The target is the ribosome maturation factor RimM from Aureispira.

Target sequence: MEYIEIGKIKKPHGLNGELKGTIDERFWGDVAKVDAFFVEQRGEKAPFFIEDLRGTETLILKFEDIDTKEDASLLTNKRLYLRRQDISLSEEEINDTGLEYSFLEGYTLKEEEAGRVGTIQYVDEYPQQEMATVDTGTKEILIPLRAAWIIDVDKNEKLVTMSLPEGLLDI

Starting binder sequence: QSLADLPPDNREEWLEFLIENLEGVIQEFKDEYGDDFTKEDVENYYRDEMPQYFGYFKELIDEYFQ

Folding the sequences together gives this model.
């Protein structure tokens, strides 16, 4: 089963199980037609059935059986997925994220002096810049994707070389 | 983790990233809450979303809210 990331749960809203989140506007038409979002739990994508969904840029989401702030807090920062079959978009449209650096997901990150850092697992939009979540094999680190810090992108080798400020890899 | 510990050769690069991000975060709080948010709200955002950088942001947050 192929799953496509469409958004992210940010935090609880209120005391009755509601959640604030975001859903990429490319998928808003498809979201209106589904009855569940998928969330990763224990290494698998699990369905959460939609009771109510409202808003635009900031979405308020209520899932069935998520009825308290405590229940909602277990879903904080989790990513939202739909099955590929429930998405009307072409592969090109799905890959057109609007993010400058989302194509770097899956690339190896190399730092000029330190060498191989790890694999970019996610590229997300943060205020004022995109950030890579990098799996080093032992931990995850969050690295700003700033144009001035990117030295070279090799799409054939799926390798991005960066010059990072001293100390950043040690955080 | 302190801004004073940033190496001189890299200080401008560090500060550019940190300051731009903080300005963006503050603007998002203003857009959602107007003036109805606190220094602690901003600190908690960084503890939750960017804990690896919290020490640096804490100093900038202190300066902003002073």
């Amino acid at each position: 089963m192929e799953y496509i990331e469409i958004g992210k749960i940010k935090k609880p809203h209120g005391l009755n199980g509601e959640l604030k989140g975001t859903i990429d506007e490319r998928f808003w038409g498809d979201v209106a037609k589904v009855d569940a979002f998928f969330v990763e739990q224990r290494g698998e994508k699990a369905p959460f059935f939609i009771e109510d969904l409202r808003g635009t840029e900031t979405l308020i989401l209520k899932f069935e059986d998520i009825d308290t702030k405590e229940d909602a807090s277990l879903l904080t920062n989790k990513r939202l997925y739909l099955r590929r079959q429930d998405i009307s978009l072409s592969e090109e449209e799905i890959n057109d994220t609007g993010l400058e650096y989302s194509f770097l997901e899956g690339y190896t990150l190399k730092e000029e002096e330190a060498g191989r850092v790890g694999t970019i697992q996610y590229v997300d939009e943060y205020p004022q810049q995109e950030m890579a979540t990098v799996d080093t094999g032992t931990k995850e680190i969050l690295i700003p994707l700033r144009a001035a810090w990117i030295i070279d992108v090799d799409k054939n080798e799926k390798l991005v070389t960066m010059s990072l400020p001293e100390g950043l890899l040690d955080i | 983790q302190s801004l004073a510990d940033l190496p001189p050769d890299n200080r401008e690069e560090w500060l550019e990233f940190l300051i731009e991000n903080l300005e963006g975060v503050i603007q998002e709080f203003k857009d959602e809450y107007g003036d109805d948010f606190t220094k602690e709200d901003v600190e908690n955002y960084y503890r939750d979303e960017m804990p690896q950088y919290f020490g640096y942001f804490k100093e900038l947050i202190d300066e902003y809210f002073q």

Every structure and binding outcome described here is computed rather than measured.

## Mutant 1

The binder receives asparagine in place of Phe17, phenylalanine in place of Tyr33 and aspartate in place of Glu49. Phe17, in helix 1, rests against the target's Gln129, Met131, Pro144, Arg146 and Trp149, while the other two make little or no contact.

Predicted affinity decreases sharply, and the starting design remains the baseline. No reliable complex emerges, plausibly because a small polar amide cannot cover the surface that the phenyl ring does.

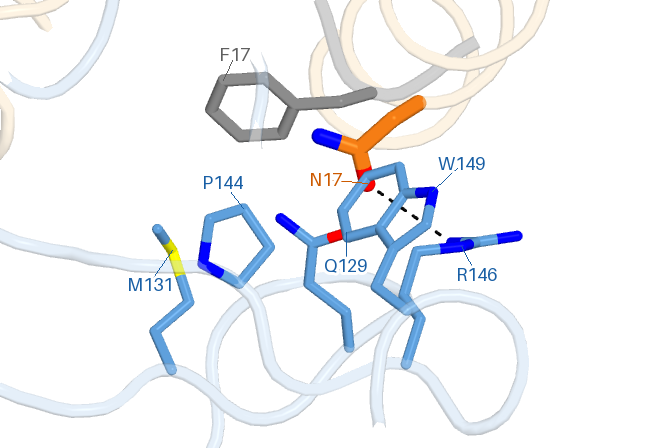
Asparagine (orange) in place of Phe17 (gray), with target residues, including Met131 and Trp149, in blue. Dashes in these pictures mark polar contacts in a single prediction; the text follows the consensus of the predictions, so the two can differ.

## Mutant 2

This mutant has arginine in place of Glu32, which has no lasting target contact, and aspartate in place of Glu49, which grazes the target's Tyr126 and Leu142 from helix 2.

The pair is predicted to weaken binding. Arg32 forms a salt bridge with the target's Glu57, and the Asp49 backbone hydrogen-bonds to Tyr126, so the new contacts do not explain the decline.

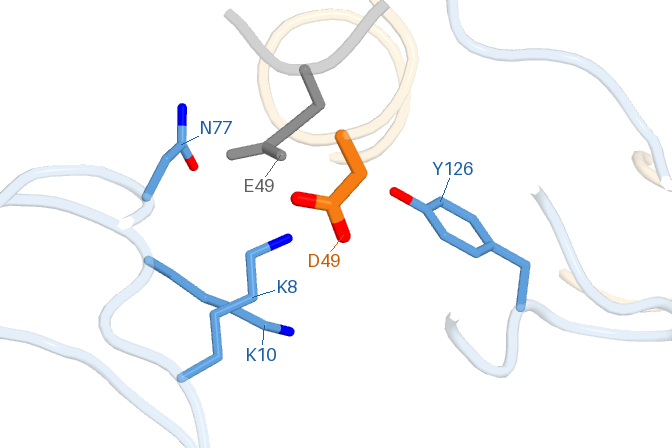
Aspartate in place of Glu49, with the target's Lys8, Lys10, Asn77 and Tyr126.

## Mutant 3

Isoleucine in place of Phe17 alters the contact with the target's Met131 and its neighbours. It comes with phenylalanine in place of Gln52, a helix 3 residue that hydrogen-bonds to the target backbone at Glu140 and Leu142 and lies against Ile141 and Ile171.

These mutations are expected to reduce affinity greatly, and the binder cannot be placed with confidence. Either could be responsible: isoleucine lacks a flat ring, and phenylalanine lacks glutamine's hydrogen-bonding amide.

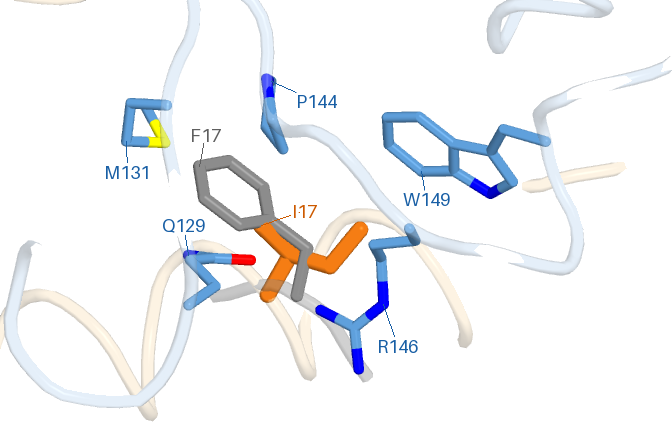
Isoleucine in place of Phe17, with the target's Met131, Pro144 and Trp149.

## Mutant 4

Here the binder has aspartate in place of Pro7, tyrosine in place of Glu16 and leucine in place of Phe17. Pro7 touches the target's Glu166, while Glu16 forms a salt bridge with the target's Arg146, which Phe17 also contacts.

The combination is predicted to impair binding severely, leaving no dependable pose. Leucine preserves hydrophobicity, so shape may also matter at position 17, although the salt bridge is removed too.

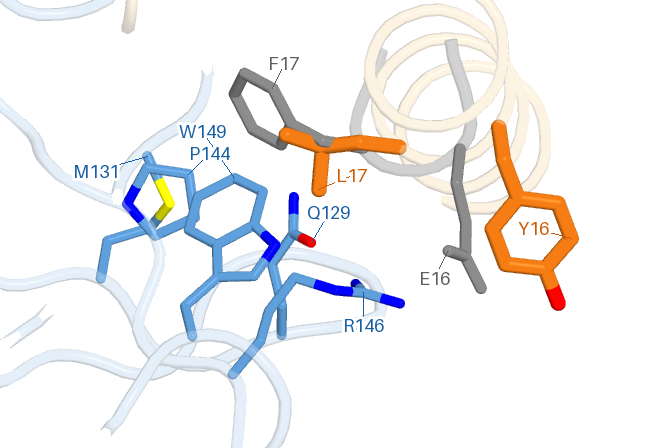
Leucine in place of Phe17 and tyrosine in place of Glu16, with the target's Arg146 and Trp149.

## Mutant 5

Leucine in place of Phe17 now accompanies phenylalanine in place of Trp14. That helix 1 tryptophan lies against the target's Pro165, Gly167 and Leu168 and hydrogen-bonds to the Glu166 backbone.

Predicted affinity decreases steeply, and the binding mode is uncertain. Shrinking two neighbouring aromatic side chains probably removes much of the helix's packing surface.

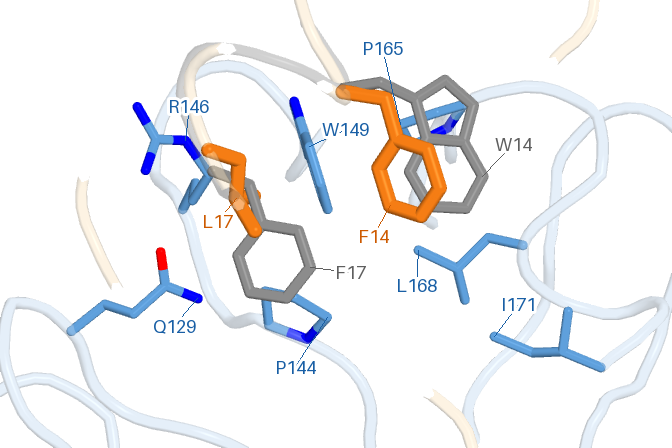
Leucine in place of Phe17 and phenylalanine in place of Trp14, with the target's Trp149, Pro165 and Leu168.

## Mutant 6

The mutations are isoleucine in place of Pro7, alanine in place of Val25 and alanine in place of Gln52. On the target, the old residues touch Glu166, Pro127 and the strand from Glu140 to Leu142, respectively.

This set is predicted to weaken binding. Ile7 makes no lasting contact, while Ala25 still meets Pro127. Ala52 keeps contact with the target's Ile171 but loses both strand hydrogen bonds, a likely cost that new packing by the binder's Tyr45 and Tyr56 does not offset.

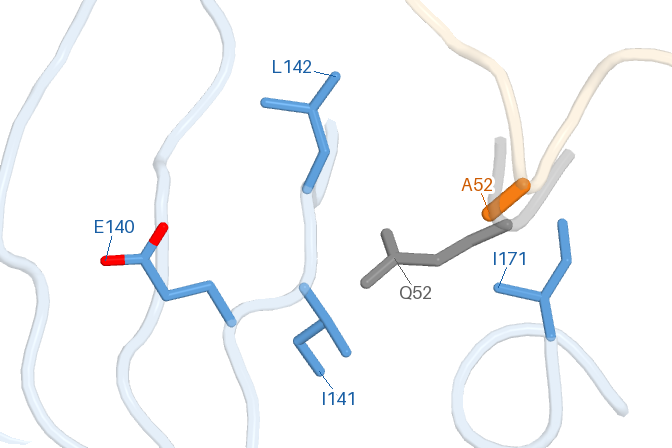
Alanine in place of Gln52, with the target's Glu140, Ile141, Leu142 and Ile171.

## Mutant 7

Tyrosine in place of Phe17 adds a hydroxyl to the ring beside the target's Met131. Leucine in place of Tyr53 changes a helix 3 residue that contacts the target's Leu142 and Ile171 and hydrogen-bonds to the Leu142 backbone.

Together they are expected to reduce affinity greatly, with no convincing complex. The added hydroxyl may fit poorly, and leucine cannot supply the side-chain hydrogen bond of Tyr53.

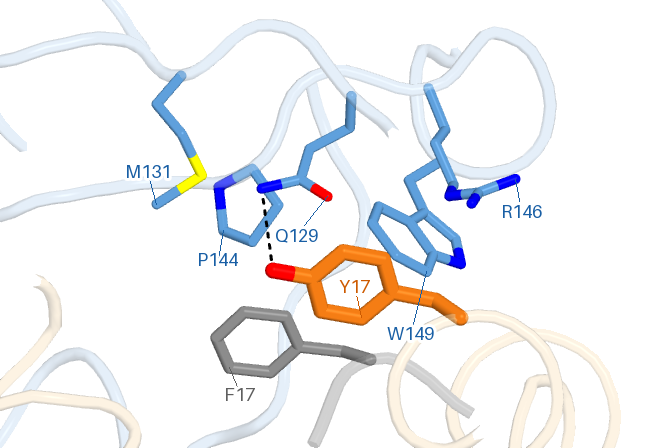
Tyrosine in place of Phe17, with the target's Met131, Pro144 and Trp149.

## Mutant 8

The binder takes leucine in place of Gln1, which only brushes the target's Ile171, and isoleucine in place of both Gln52 and Tyr53, which bond to the target's strand backbone.

Predicted affinity decreases sharply, and no pose is trustworthy. Isoleucine side chains cannot hydrogen-bond, which suggests that hydrophobic contact alone is insufficient along this strand.

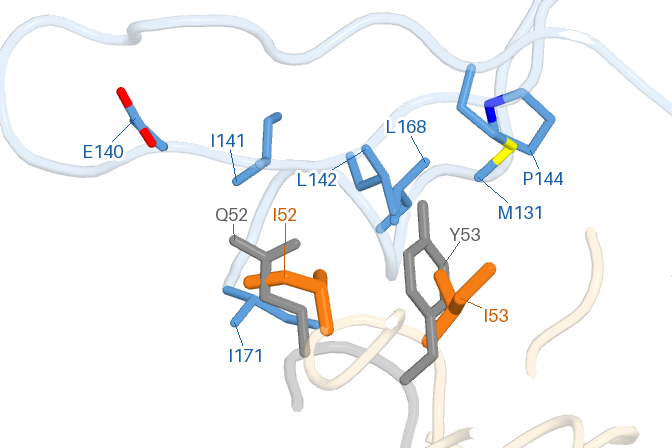
Isoleucine in place of Gln52 and Tyr53, with the target's Glu140, Leu142 and Ile171.

## Mutant 9

This mutant carries serine in place of Pro7, a loop residue against the target's Glu166, and lysine in place of Glu28, a helix 1 residue against the target's Pro127.

The pair is predicted to improve binding and becomes the baseline. Ser7 has no stable contact and Lys28 only skims Pro127. The binder's Trp14 also loses its contact with Gly167, and its Glu16 loses the bridge to Arg146. These losses do not explain the gain, but they suggest that those contacts are dispensable.

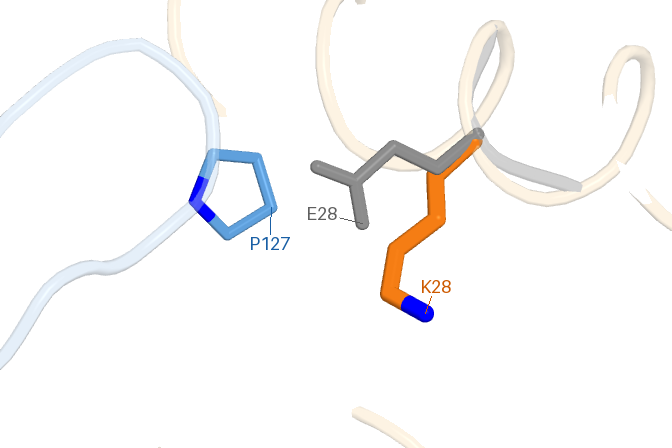
Lysine in place of Glu28 near the target's Pro127, with the earlier binder superimposed on the mutant's pose.

## Mutant 10

The new baseline receives isoleucine in place of Asn10, valine in place of Phe17 and phenylalanine in place of Tyr45. On the target, Asn10 hydrogen-bonds to the Glu166 backbone, Phe17 covers the Met131 patch and Tyr45 now touches Pro127.

The mutations are predicted to impair binding severely, and the binder's position is unresolved. Valine is probably too small for the patch, though the other changes may contribute.

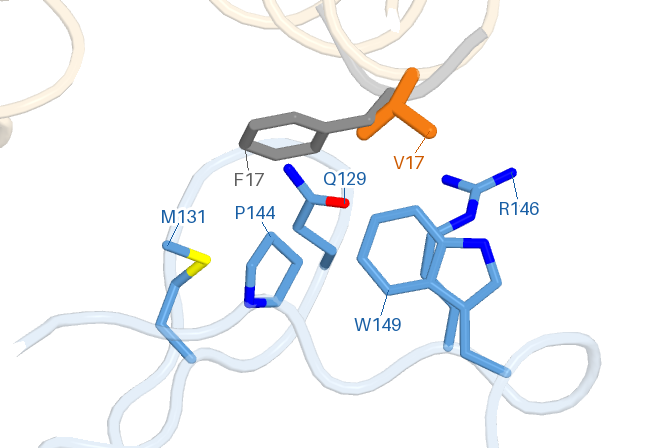
Valine in place of Phe17, with the target's Met131, Pro144 and Trp149.

## Mutant 11

Glycine in place of Glu20 joins glutamine in place of Tyr53. Glu20 touches the target's Gln128 and forms a salt bridge with Arg146, while Tyr53 holds the target's strand at Leu142.

Predicted affinity decreases greatly, without a reliable complex. Glycine removes the charge and may destabilize helix 1, while glutamine lacks tyrosine's reach and aromatic surface.

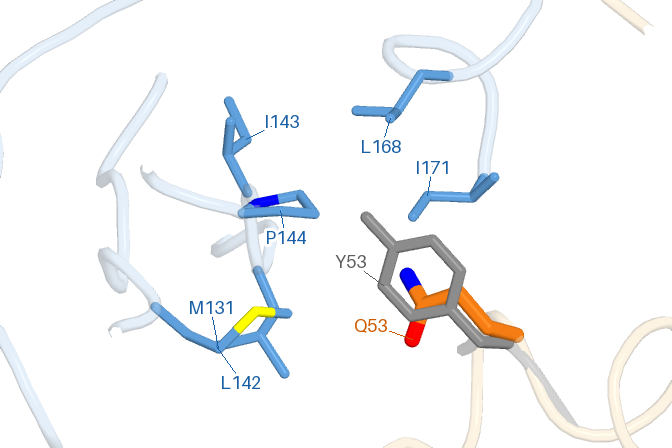
Glutamine in place of Tyr53, superimposed on the earlier pose, with the target's Leu142 and Ile171.

## Mutant 12

The binder has lysine in place of Glu16 and glutamate in place of both Asn21 and Gln52. Glu16 now only grazes the target's Arg146, whereas the two amides hydrogen-bond to the target backbone, Asn21 at Pro127 and Gln52 at Glu140 and Leu142.

This is expected to reduce affinity. Lys16 remains marginal, and both new glutamates lose the backbone bonds, though Glu52 still meets the target's Ile171. A likely reason is that a carboxylate, unlike an amide, cannot donate a hydrogen bond to a carbonyl.

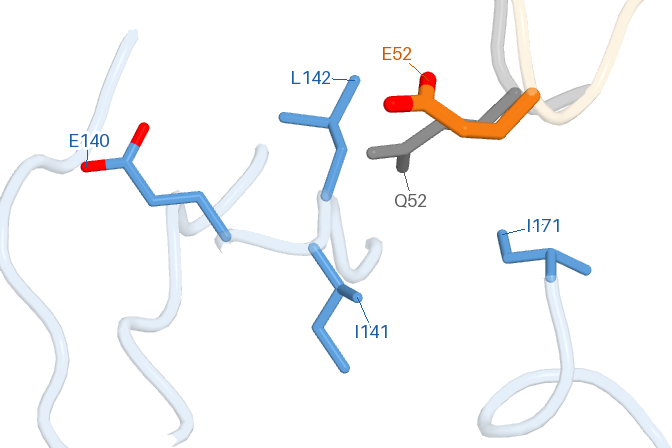
Glutamate in place of Gln52, with the target's Glu140, Leu142 and Ile171.

## Mutant 13

The mutations are phenylalanine in place of Trp14, proline in place of Asn21 and phenylalanine in place of Tyr46. Trp14 and Asn21 bond to the target backbone at Glu166 and Pro127, while Tyr46 has no persistent contact.

They are predicted to weaken binding substantially. Phe14 still lies against the target's Pro165 and Leu168, but both hydrogen bonds disappear, as does the bond from the binder's Gln52 to Glu140. Proline may add to the cost by distorting helix 1.

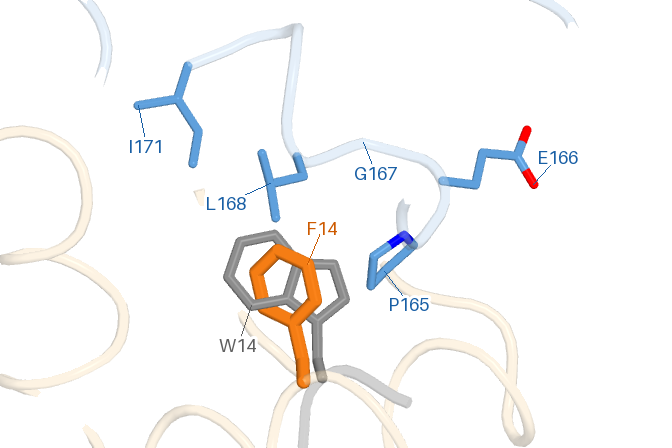
Phenylalanine in place of Trp14, with the target's Pro165, Glu166 and Leu168.

## Mutant 14

Isoleucine goes in place of both Lys28, which skims the target's Pro127, and Tyr53, which engages the target's Leu142 and Ile171.

Predicted affinity decreases sharply. Ile28 settles against Pro127, but Ile53 loses the Leu142 hydrogen bond and only brushes the target's Met131 and Ile171. The missing tyrosine is the likelier cause.

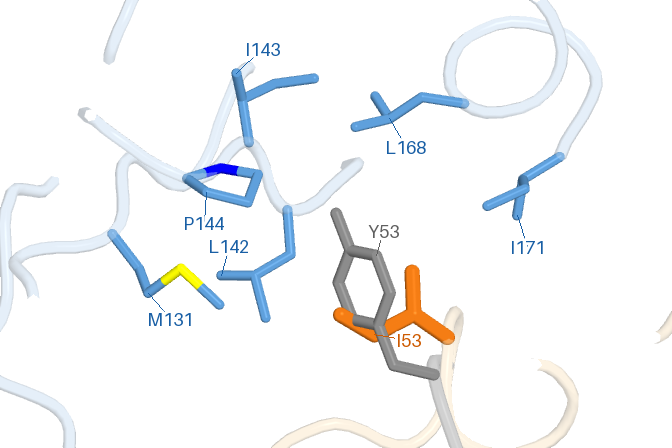
Isoleucine in place of Tyr53, with the target's Met131, Leu142 and Ile171.

## Mutant 15

This mutant combines tyrosine in place of Phe17, lysine in place of Glu20 and leucine in place of Tyr45. Phe17 and Glu20 both contact the target's Arg146, and Tyr45 touches its Pro127.

The set is expected to reduce affinity greatly and yields no credible pose. Lysine may repel Arg146, and the patch may again have no room for a hydroxyl.

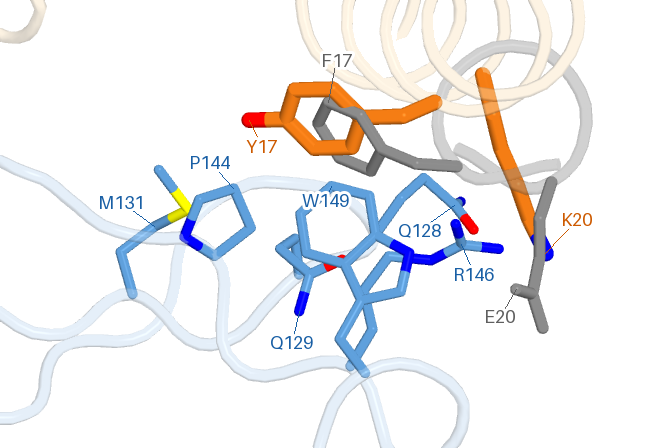
Tyrosine in place of Phe17 and lysine in place of Glu20, with the target's Gln128, Met131 and Arg146.

## Mutant 16

The binder takes valine in place of Asn10, leucine in place of Trp14 and threonine in place of Asp48. Asn10 and Trp14 hydrogen-bond to the target's Glu166 backbone, and Asp48, in helix 2, forms a salt bridge with the target's Lys11.

The changes are predicted to impair binding. All three interactions vanish, although the binder's Glu16 regains its bridge to Arg146. Val10 rests on the target's Pro165 and Glu166, but Leu14 scarcely reaches Leu168, so a looser hold on this region is a plausible cause.

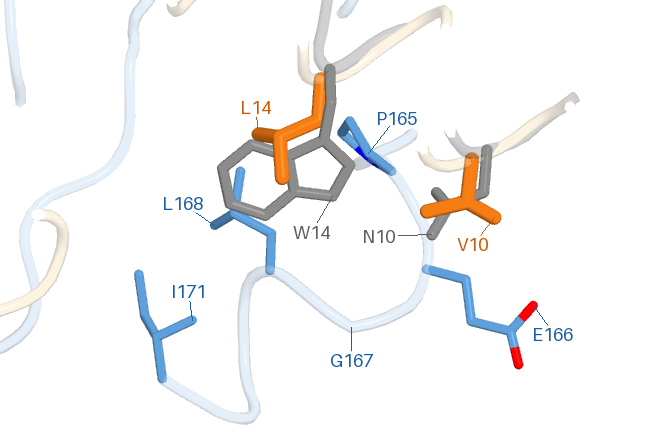
Leucine in place of Trp14 and valine in place of Asn10, with the target's Pro165, Glu166 and Leu168.

## Mutant 17

The mutations are aspartate in place of Asn10, alanine in place of Glu16 and asparagine in place of Asp48. On the target, the old residues respectively bond to the Glu166 backbone, graze Arg146 and pair with Lys11.

Predicted affinity increases, and this mutant becomes the baseline. Asp10 keeps the backbone bond and adds contact with the target's Pro165, despite the nearby negative charge of Glu166. Ala16 remains marginal, and Asn48 loses the salt bridge. The binder's Leu6 now meets Glu166, and its Glu13 packs against and hydrogen-bonds to the target's Trp149. These additions may explain the gain, but no single mutation can be credited.

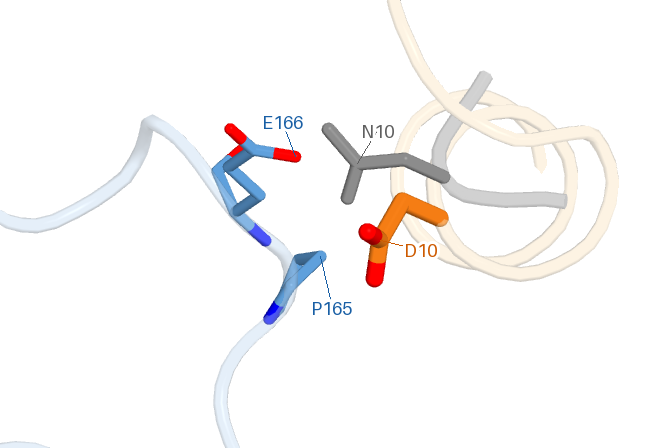
Aspartate in place of Asn10, with the target's Pro165 and Glu166.

## What the predictions favor

The best design overall is mutant 17, which carries Ser7, Asp10, Ala16, Lys28 and Asn48 and is predicted to bind more strongly than the start.

Final binder sequence: QSLADLSPDDREEWLAFLIENLEGVIQKFKDEYGDDFTKEDVENYYRNEMPQYFGYFKELIDEYFQ

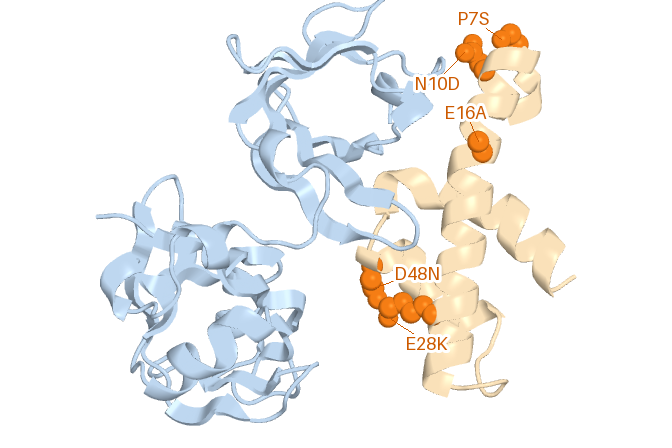
The final complex, with the target pale blue, the binder pale orange and side chains that differ from the start as orange spheres.

Every mutant combines several mutations, so preferences at single positions are inferences. On binder helix 1, the predictions favor phenylalanine at 17 for the target's patch around Met131, Pro144 and Trp149. Every mutant replacing it, whether with asparagine, an aliphatic residue or tyrosine, fares far worse. They also favor tryptophan at 14 and aspartate or asparagine at 10 for the target's Glu166 backbone, glutamate at 20 for Arg146, and asparagine at 21 for the Pro127 backbone. On helix 3, they favor glutamine at 52 and tyrosine at 53, which combine packing with hydrogen bonds to the target's strand.

Binder positions 7, 16, 28 and 48 appear to have room for change. The predictions argue against shrinking the interface aromatics, removing hydrogen-bond donors that face the target backbone, placing a positive charge at 20, or putting glycine or proline in the middle of helix 1.